How do you grip a surface that is both charged and greasy? This site on a DNA-binding helix-turn-helix protein from Eubacteriales mixes arginines and glutamates with methionine, leucine and tyrosine. An antibody Fv has to cover the nonpolar parts while making up for the water it strips from the charges.

The target sequence: MFSVELKKLRTEYGLTQAELARRLGISASAVGMYEQGRREPDSELLARLARMFHVSTDVLLGIREEPQAQQEVNTVIDRFTNILKNQQGLMFNGAPLSEADREKIVNAIRVAAAIAIPEEGENDESKD

The starting Fv: VH: EVQLEESGPELVRPGTSVKISCKASGYTFTDYQIGWVKQRPGHGFEWIGDILGSNNYTTNNEKFRGKAILTADTSSSTAYMQLSSLTSEDSAVYFCARITAYPSVMDYWGQGTSVTVSS VL: DIVLTQAAFSNPVTLGASASISCRSSKSLERPYGNIQFYWYLQKPGQSPQLLIYQVSNRASGAPDRFSGSGSGTDFTLRISRVEAEDVGVYYCAQDQDFPYTFGGGTKLEIK

Computed backbone of the complex, before any changes:
């Protein structure tokens, strides 16, 4: 249901109903009605929400189950570094990566993230 | 390419009104809000408000209540700001900007409209 | 309203050196969840502003990689490594964490 998906996505982005409303260009009471299931979205609102949250309109409408959208950069970084450390057969410029090279790359990514991405309370970009 | 073209400079007398236009091109006008900011020398920027062209819904800075009225014309992809009861404090450069929904950044700006209120 | 405070001028820097520009918020911009809605804009002489950094530390499209942002709570910093002549202008911090949208007073980058 749209009401359930909208509330879920808004909460994951850390937005109040008023903040979401302002960013969507609608009233806070309208957001409340959407989240209560008292109002159905039109195609324009769905398109804006899909762009904002980087999900399909089918996910917004609850028609398609979606793996939780990966909104946290640290989660993406963790997944990438795990692939580098654990996956066999990785190549760079046509040459196999050694275990030592993989570890150096992982450490460089961790250091870059620590410099560029502050602590949890300061959070990374959830989009882009 | 996304472009915002503002109307030309205005030299006006105190107590009158002026209407500034901001014509958008290179994107679907109704997908984004248009925001307005005021820049005075030594005062930085002041956010005036936003408008979503598809429904003409505005979000306004309380400091500009009664001063600035935001409108939009979807058929011409143009946003407007009317400033009323002009005083010397309204002399500034006024920018329009496209605002993304999240993050709420002003990613493309107009060239600015100089408004000069002469006594 | 959240007041963002910047010094009017940076310490003058030589070309190729690093520069830092600070912005202080009148109250903490942190929340239990979500990203901090804090931004940096550059206005070069005679030009419209351009977005450099969004959400504290993310570079906007087209921003050179020598620009980086950091900070938390009430204290935020823009760093420019290897300052170039084209970096001359006024740097504004901005926030949309708490309504209304507010800007700092701007810091002019000076090259000696």
């Amino acid at each position: 249901m749209f009401s359930v998906e909208l509330k879920k996505l808004r909460t994951e982005y850390g937005l109040t109903q008023a903040e979401l409303a302002r960013r969507l260009g609608i009233s806070a009471s309208a957001v409340g009605m959407y989240e209560q299931g008292r109002r159905e979205p039109d195609s324009e609102l769905l398109a804006r929400l899909a762009r904002m949250f980087h999900v399909s309109t089918d996910v917004l409408l609850g028609i398609r189950e979606e793996p939780q959208a990966q909104q946290e950069v640290n989660t993406v970084i963790d997944r990438f570094t795990n692939i580098l450390k654990n996956q066999q057969g990785l190549m760079f410029n046509g040459a196999p990566l050694s275990e030592a090279d993989r570890e150096k790359i992982v450490n460089a990514i961790r250091v870059a993230a620590a410099i560029a991405i502050p602590e949890e309370g300061e959070n990374d970009e959830s989009k882009d | 390419e996304v472009q915002l073209e503002e109307s030309g400079p205005e030299l006006v007398r105190p107590g009158t009104s002026v209407k500034i236009s901001c014509k958008a091109s290179g994107y679907t006008f109704t997908d984004y809000q248009i925001g307005w900011v005021k820049q005075r020398p030594g005062h930085g920027f002041e956010w005036i408000g936003d408008i979503l062209g598809s429904n003409n819904y505005t979000t306004n800075n309380e400091k500009f209540r009664g001063k600035a009225i935001l409108t939009a014309d979807t058929s011409s992809s143009t946003a407007y700001m009317q400033l009323s009861s002009l005083t010397s404090e309204d002399s500034a450069v006024y920018f329009c900007a496209r605002i993304t929904a999240y993050p709420s950044v002003m990613d493309y700006w107009g060239q600015g409209t100089s408004v000069t209120v002469s006594s | 309203d959240i007041v963002l405070t910047q010094a009017a001028f940076s310490n003058p820097v030589t070309l190729g050196a690093s520069a830092s520009i600070s912005c202080r918020s009148s109250k903490s911009l942190e929340r239990p969840y979500g990203n901090i809605q804090f931004y940096w804009y550059l206005q070069k002489p005679g030009q419209s502003p351009q977005l450099l950094i969004y959400q504290v530390s993310n570079r906007a499209s087209g921003a050179p990689d020598r620009f980086s942002g950091s900070g938390s709570g009430t204290d935020f910093t823009l760093r420019i490594s290897r300052v170039e002549a084209e970096d001359v202008g006024v740097y504004y911090c901005a926030q949309d964490q708490d309504f209304p949208y507010t800007f700092g007073g701007g810091t002019k980058l000076e090259i000696k």

Every structure and binding outcome here is a computer prediction, not a measurement. Binder residues are marked HC (heavy chain) or LC (light chain) and numbered sequentially along each chain; unmarked residues belong to the target. Each mutant is made from, and compared with, the best design so far, called the template.

## HC T30L

Does HC T30L make the antibody bind better? No, predicted binding falls sharply. The threonine in CDR-H1 only grazes target E44 and R48, yet with leucine the antibody cannot be placed reliably. Such faint contacts do not explain so large a loss.

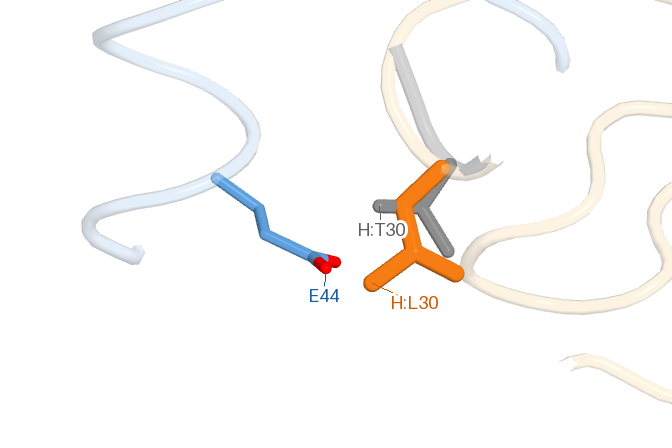
HC T30L overlaid on the template's pose near target E44, with the old side chain gray, the new one orange and target residues blue. Dashes in these pictures mark polar contacts in a single prediction; the description keeps to bonds found in a majority of the models.

## LC Y33K

Is LC Y33K bad news for binding? No, predicted binding rises, and this mutant becomes the template. The CDR-L1 tyrosine brushes target G14, while lysine lightly reaches T11 and E12 too. The pose shifts, and HC D31 gains a backbone hydrogen bond to R51. A positive charge near acidic E12 may be what helps.

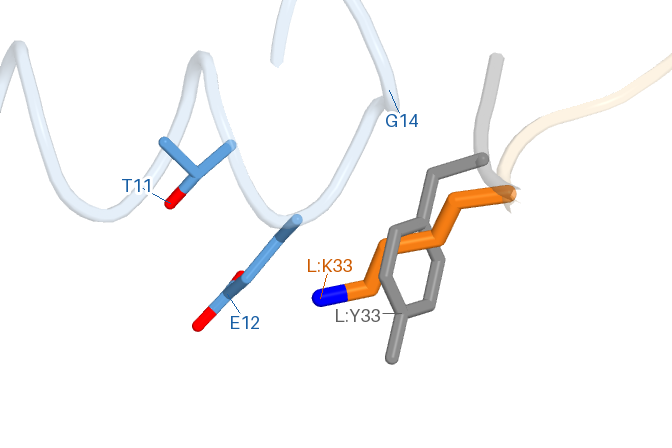
LC Y33K with target T11, E12 and G14.

## HC T30E

What happens to binding with HC T30E? It is predicted to go down. Threonine's slight contact with E44 and R48 gives way to no lasting contact. Repulsion from E44 is possible, but uncharged leucine also fails here, so threonine may matter for the loop's shape.

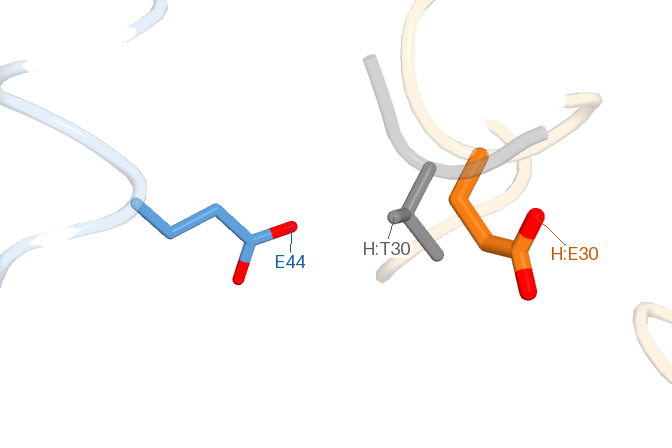
HC T30E with target E44.

## HC L52Q + HC S104E + LC R31N

Does HC L52Q + HC S104E + LC R31N improve binding? No, the prediction is far worse. In the template, HC L52 rests against G25 and R48, HC S104 hydrogen-bonds to R23, and LC R31 forms a salt bridge with E19. The mutant disturbs all three and has no dependable pose, so the blame cannot be assigned.

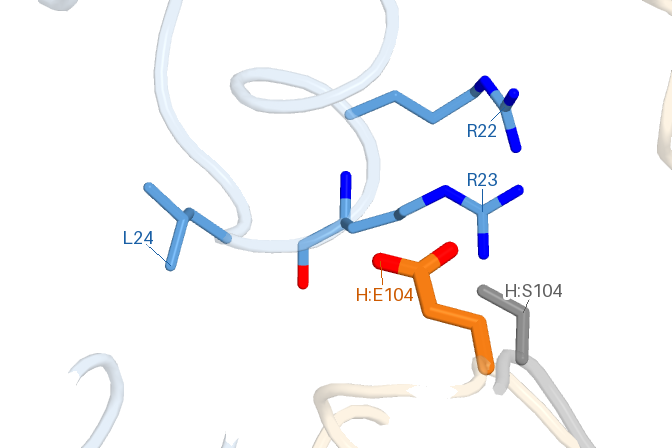
HC S104E overlaid on the template's pose, with target R22, R23 and L24.

## HC D31W + HC Q33Y + HC A101E

Does HC D31W + HC Q33Y + HC A101E hurt? Yes, modelled binding suffers badly. Tryptophan removes the charge that pairs HC D31 with R51, tyrosine replaces a glutamine bonded to the R22 backbone, and glutamate puts a charge where alanine meets nonpolar M52. Any of these could explain why no convincing pose emerges.

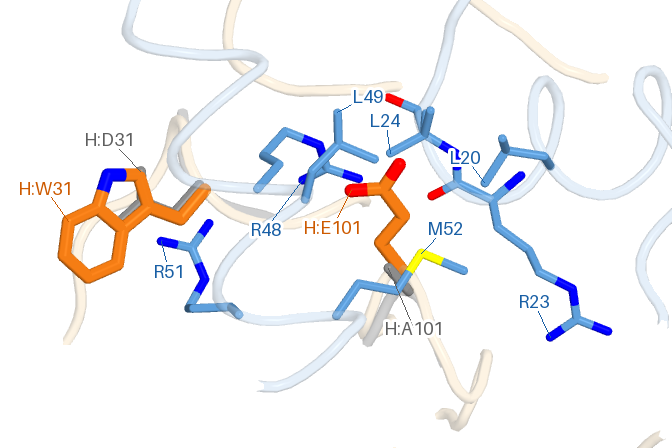
HC D31W and HC A101E overlaid on the template's pose, with target residues including R48, R51 and M52.

## HC Q33F + HC Y57P + HC A101D

Where does HC Q33F + HC Y57P + HC A101D take binding? Down, by the prediction, and the antibody docks differently. HC residue 33 trades its bond to the R22 backbone for packing against A47, R48 and R51. HC residue 57 leaves G25, I26 and S27 for E44 and R48. HC residue 101 loses M52 and finds no steady partner, perhaps because aspartate suits that nonpolar spot poorly.

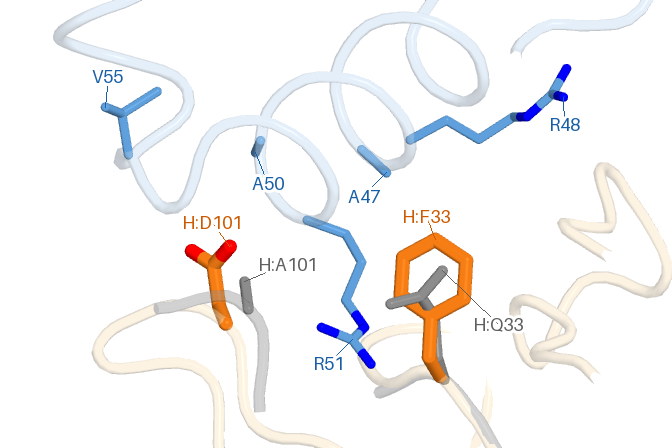
HC Q33F and HC A101D near target A47, R48 and R51, with the template overlaid on the new pose.

## HC A101P

Does HC A101P tighten binding? No, computed binding stays about the same, and the template is kept. In CDR-H3, proline sits against M52 as alanine does, so another compact nonpolar residue seems acceptable. HC Y57 gains a hydrogen bond to the I26 backbone, while HC D31 loses its backbone bond to R51.

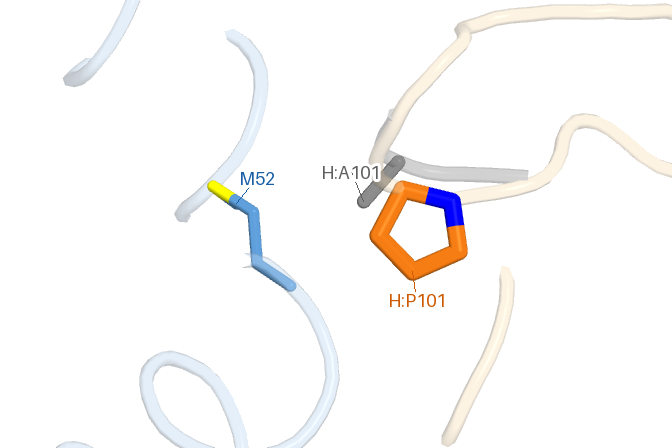
HC A101P beside target M52, with the template overlaid on the new pose.

## HC L52H

Is HC L52H bad news? Yes, predicted binding drops steeply, leaving no reliable pose. This CDR-H2 leucine lies against G25 and R48. Glycine's exposed backbone and arginine's long stem offer close packing, which histidine's more polar, rigid ring probably matches less well.

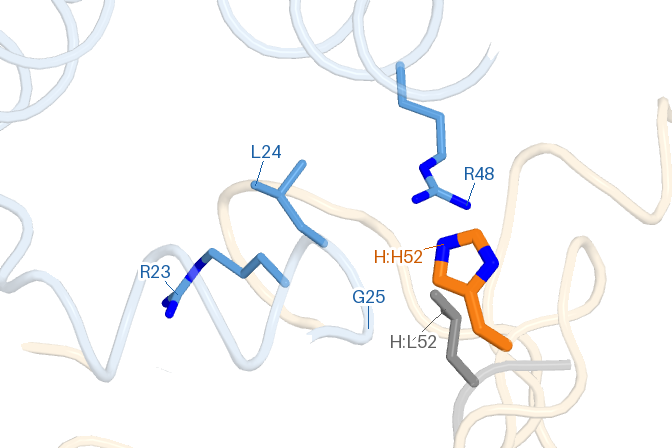
HC L52H with target R23, L24, G25 and R48.

## HC A101T

What does HC A101T do to binding? It is expected to stay put, so the template stands. Threonine keeps alanine's contact with M52, adds one with R23 and hydrogen-bonds to R48, while HC D31 loses its backbone bond to R51. Extra contacts need not add up to a gain.

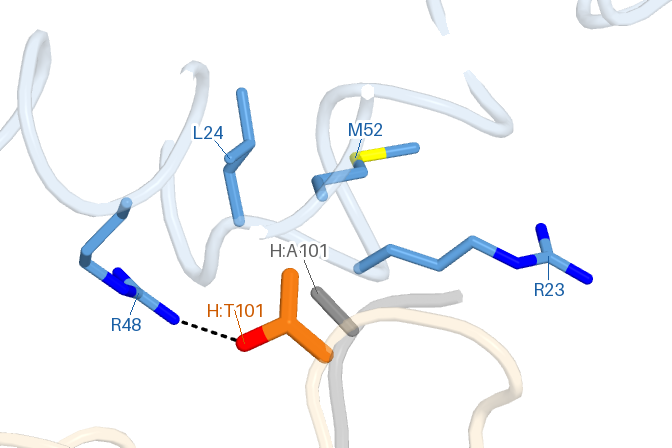
HC A101T with target R23, L24, R48 and M52.

## HC Y102N

Does HC Y102N make a better binder? No, it is predicted to bind far worse. The CDR-H3 tyrosine covers Y13, L15, R23 and M52, a largely hydrophobic patch. Small, polar asparagine is probably a poor cover for it, and the mutant has no trustworthy pose.

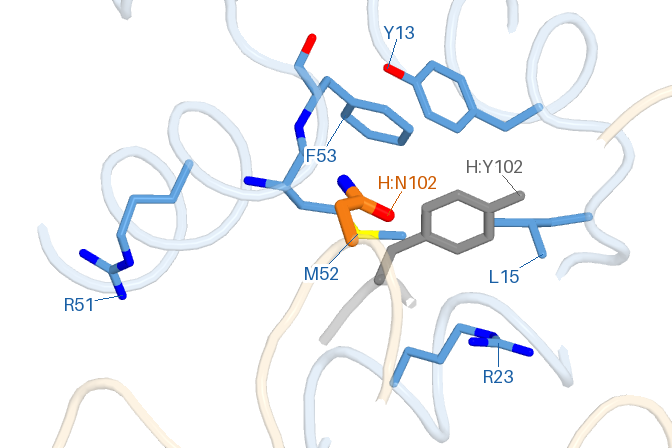
HC Y102N overlaid on the template's pose, with target residues including Y13, L15 and M52.

## HC S54W + HC P103A + HC S104I

Does HC S54W + HC P103A + HC S104I harm binding? Yes, the computed loss is large. Tryptophan turns a glancing contact with E44 into packing against E44 and R48, and alanine makes a backbone hydrogen bond to R23, which proline only skims. Isoleucine gives up serine's bond to R23 to lean on E19 and R22.

As the pose shifts, HC D50 pairs with R22 and LC Q37 bonds to E19. However, HC L52 loses G25, HC Y57 loses S27, and HC D31 loses its backbone bond to R51. The added bulk may force a poorer overall fit.

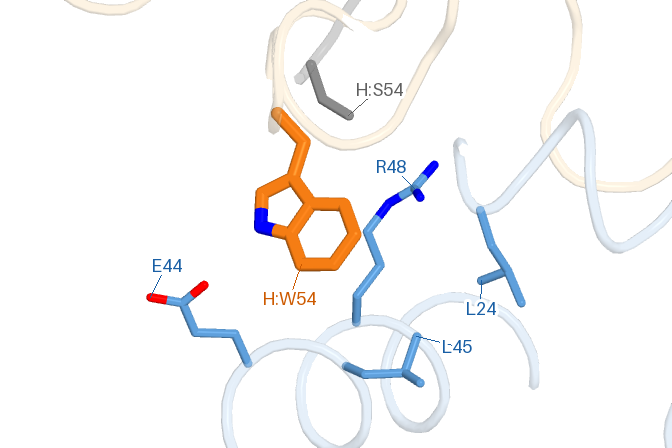
HC S54W with target L24, E44, L45 and R48.

## HC Y102V

What happens with HC Y102V? Predicted binding holds roughly level, and the template stays. Valine keeps Y13 and meets F53 instead of L15, R23 and M52. In the shifted pose, HC Y32 picks up M52 and HC Q33 engages R23, while HC D31 loses some contact with R51 and HC L52 leaves G25. Set beside asparagine, valine suggests that hydrophobic character matters more here than the ring.

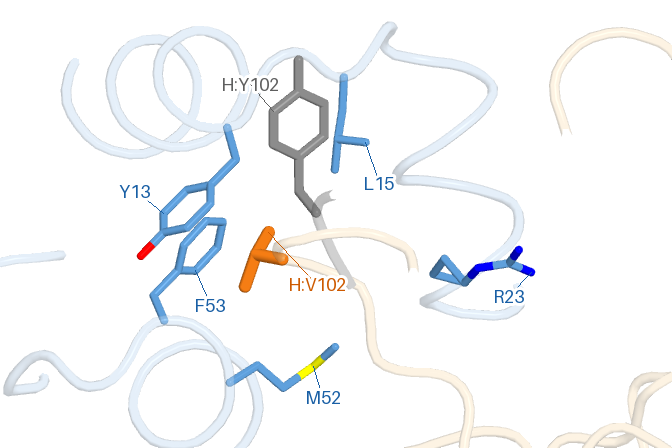
HC Y102V with target Y13, L15, R23, M52 and F53.

## HC A101L + LC K33Y + LC G34I

Does HC A101L + LC K33Y + LC G34I help? No, modelled binding is far weaker, with no settled pose. Leucine enlarges the side chain facing M52, tyrosine undoes the helpful lysine near E12, and isoleucine replaces a glycine that grazes Y13. Losing glycine's flexibility could strain CDR-L1, but this mutant cannot separate the effects.

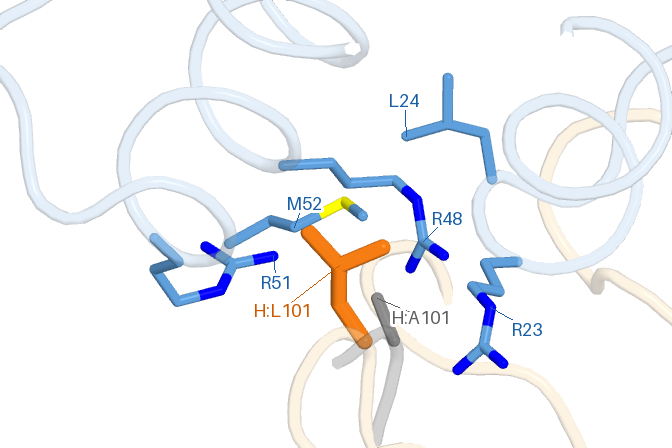
HC A101L overlaid on the template's pose, with target residues including R48 and M52.

## HC Q33H + HC S54A + HC A101L

Is HC Q33H + HC S54A + HC A101L bad news? No, predicted binding rises greatly, making this the new template. Where glutamine bonds to the R22 backbone, histidine bonds to the R23 backbone and lies against that residue. Leucine keeps M52 and reaches R48, while HC A54 remains peripheral, near E44 and R48.

The pose shifts: HC Y57 gains R22 and loses S27, HC L52 leaves G25, and HC D31 loses its backbone bond to R51. Fuller packing around the arginines may explain the gain, but the credit belongs to the trio, especially as the same leucine appears in the previous mutant.

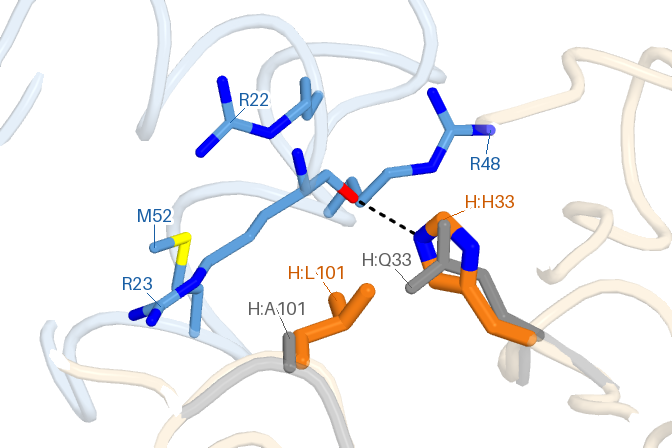
HC A101L and HC Q33H near target R22, R23, R48 and M52, with the previous template overlaid on the new pose.

## LC K33R

What becomes of binding with LC K33R? It is predicted to stay about the same, so lysine remains. Lysine now rests against E12, whereas arginine only brushes T11, E12 and G14. A shift in pose brings HC Y102 onto L15 and separates LC D98 from like-charged E19. Either positive side chain seems to serve.

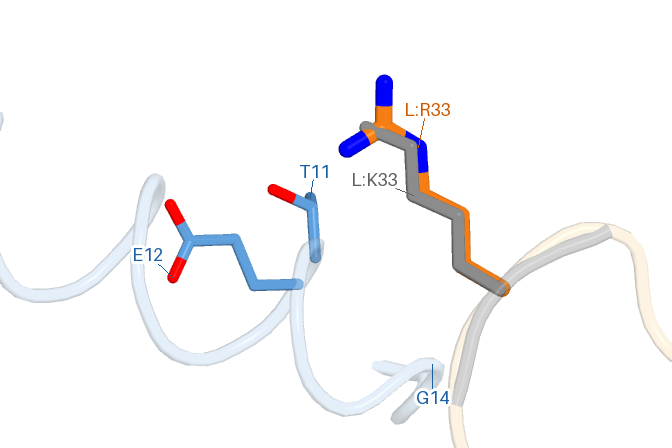
LC K33R with target T11, E12 and G14.

## HC T28Q + LC D96Q + LC F99D

Does HC T28Q + LC D96Q + LC F99D strengthen binding? No, the prediction hardly moves, and the template is unchanged. HC residue 28 makes no lasting contact either way. In CDR-L3, LC D96Q loses a salt bridge to R23, while LC F99D keeps its packing against R22 and adds a salt bridge there.

With the pose shifted, HC D50 also pairs with R22, and the backbones of HC T100 and HC L101 bond to R23. Meanwhile HC H33 loses its packing and HC S104 its bond with R23, and HC Y57 leaves I26. The gains and losses plausibly cancel.

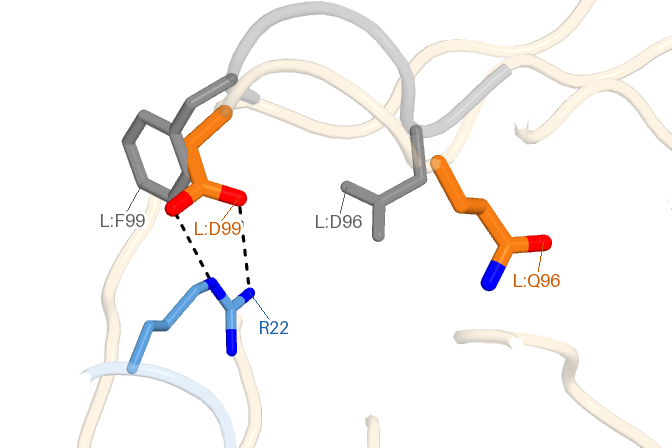
LC F99D and LC D96Q near target R22, with the template overlaid on the new pose.

## What this target wants

The best design carries LC Y33K + HC Q33H + HC S54A + HC A101L. It is predicted to bind far better than the start, with moderate confidence in the modelled interface.

Its sequence: VH: EVQLEESGPELVRPGTSVKISCKASGYTFTDYHIGWVKQRPGHGFEWIGDILGANNYTTNNEKFRGKAILTADTSSSTAYMQLSSLTSEDSAVYFCARITLYPSVMDYWGQGTSVTVSS VL: DIVLTQAAFSNPVTLGASASISCRSSKSLERPKGNIQFYWYLQKPGQSPQLLIYQVSNRASGAPDRFSGSGSGTDFTLRISRVEAEDVGVYYCAQDQDFPYTFGGGTKLEIK

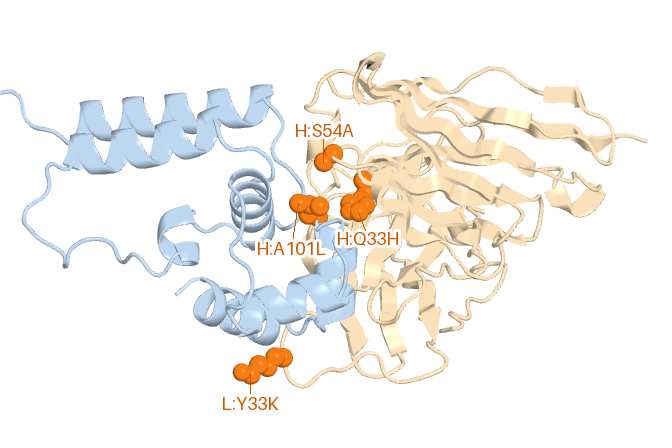
The final complex, with the target pale blue, the binder pale orange and side chains that differ from the start as orange spheres.

The predictions favor a hydrophobic center: leucine at HC 52 against R48, tyrosine or valine at HC 102 against Y13, and leucine at HC 101 across R48 and M52. That last leucine is favored in company with histidine at HC 33, against R23, and alanine at HC 54. Alongside, HC Y57 covers R22, G25 and I26.

Around this center, they favor complementary charges and hydrogen bonds: HC D31 with R51, LC R31 with E19, and lysine or arginine at LC 33 near E12. LC D96 and HC S104 hold R23, though an acid facing R22 appears to be a workable alternative.

They argue for keeping HC T30 and against polar replacements at HC 52 or HC 102. Acids at HC 101 and bulky residues at HC 54 or LC 34 also look best avoided, although that evidence comes only from combined mutations.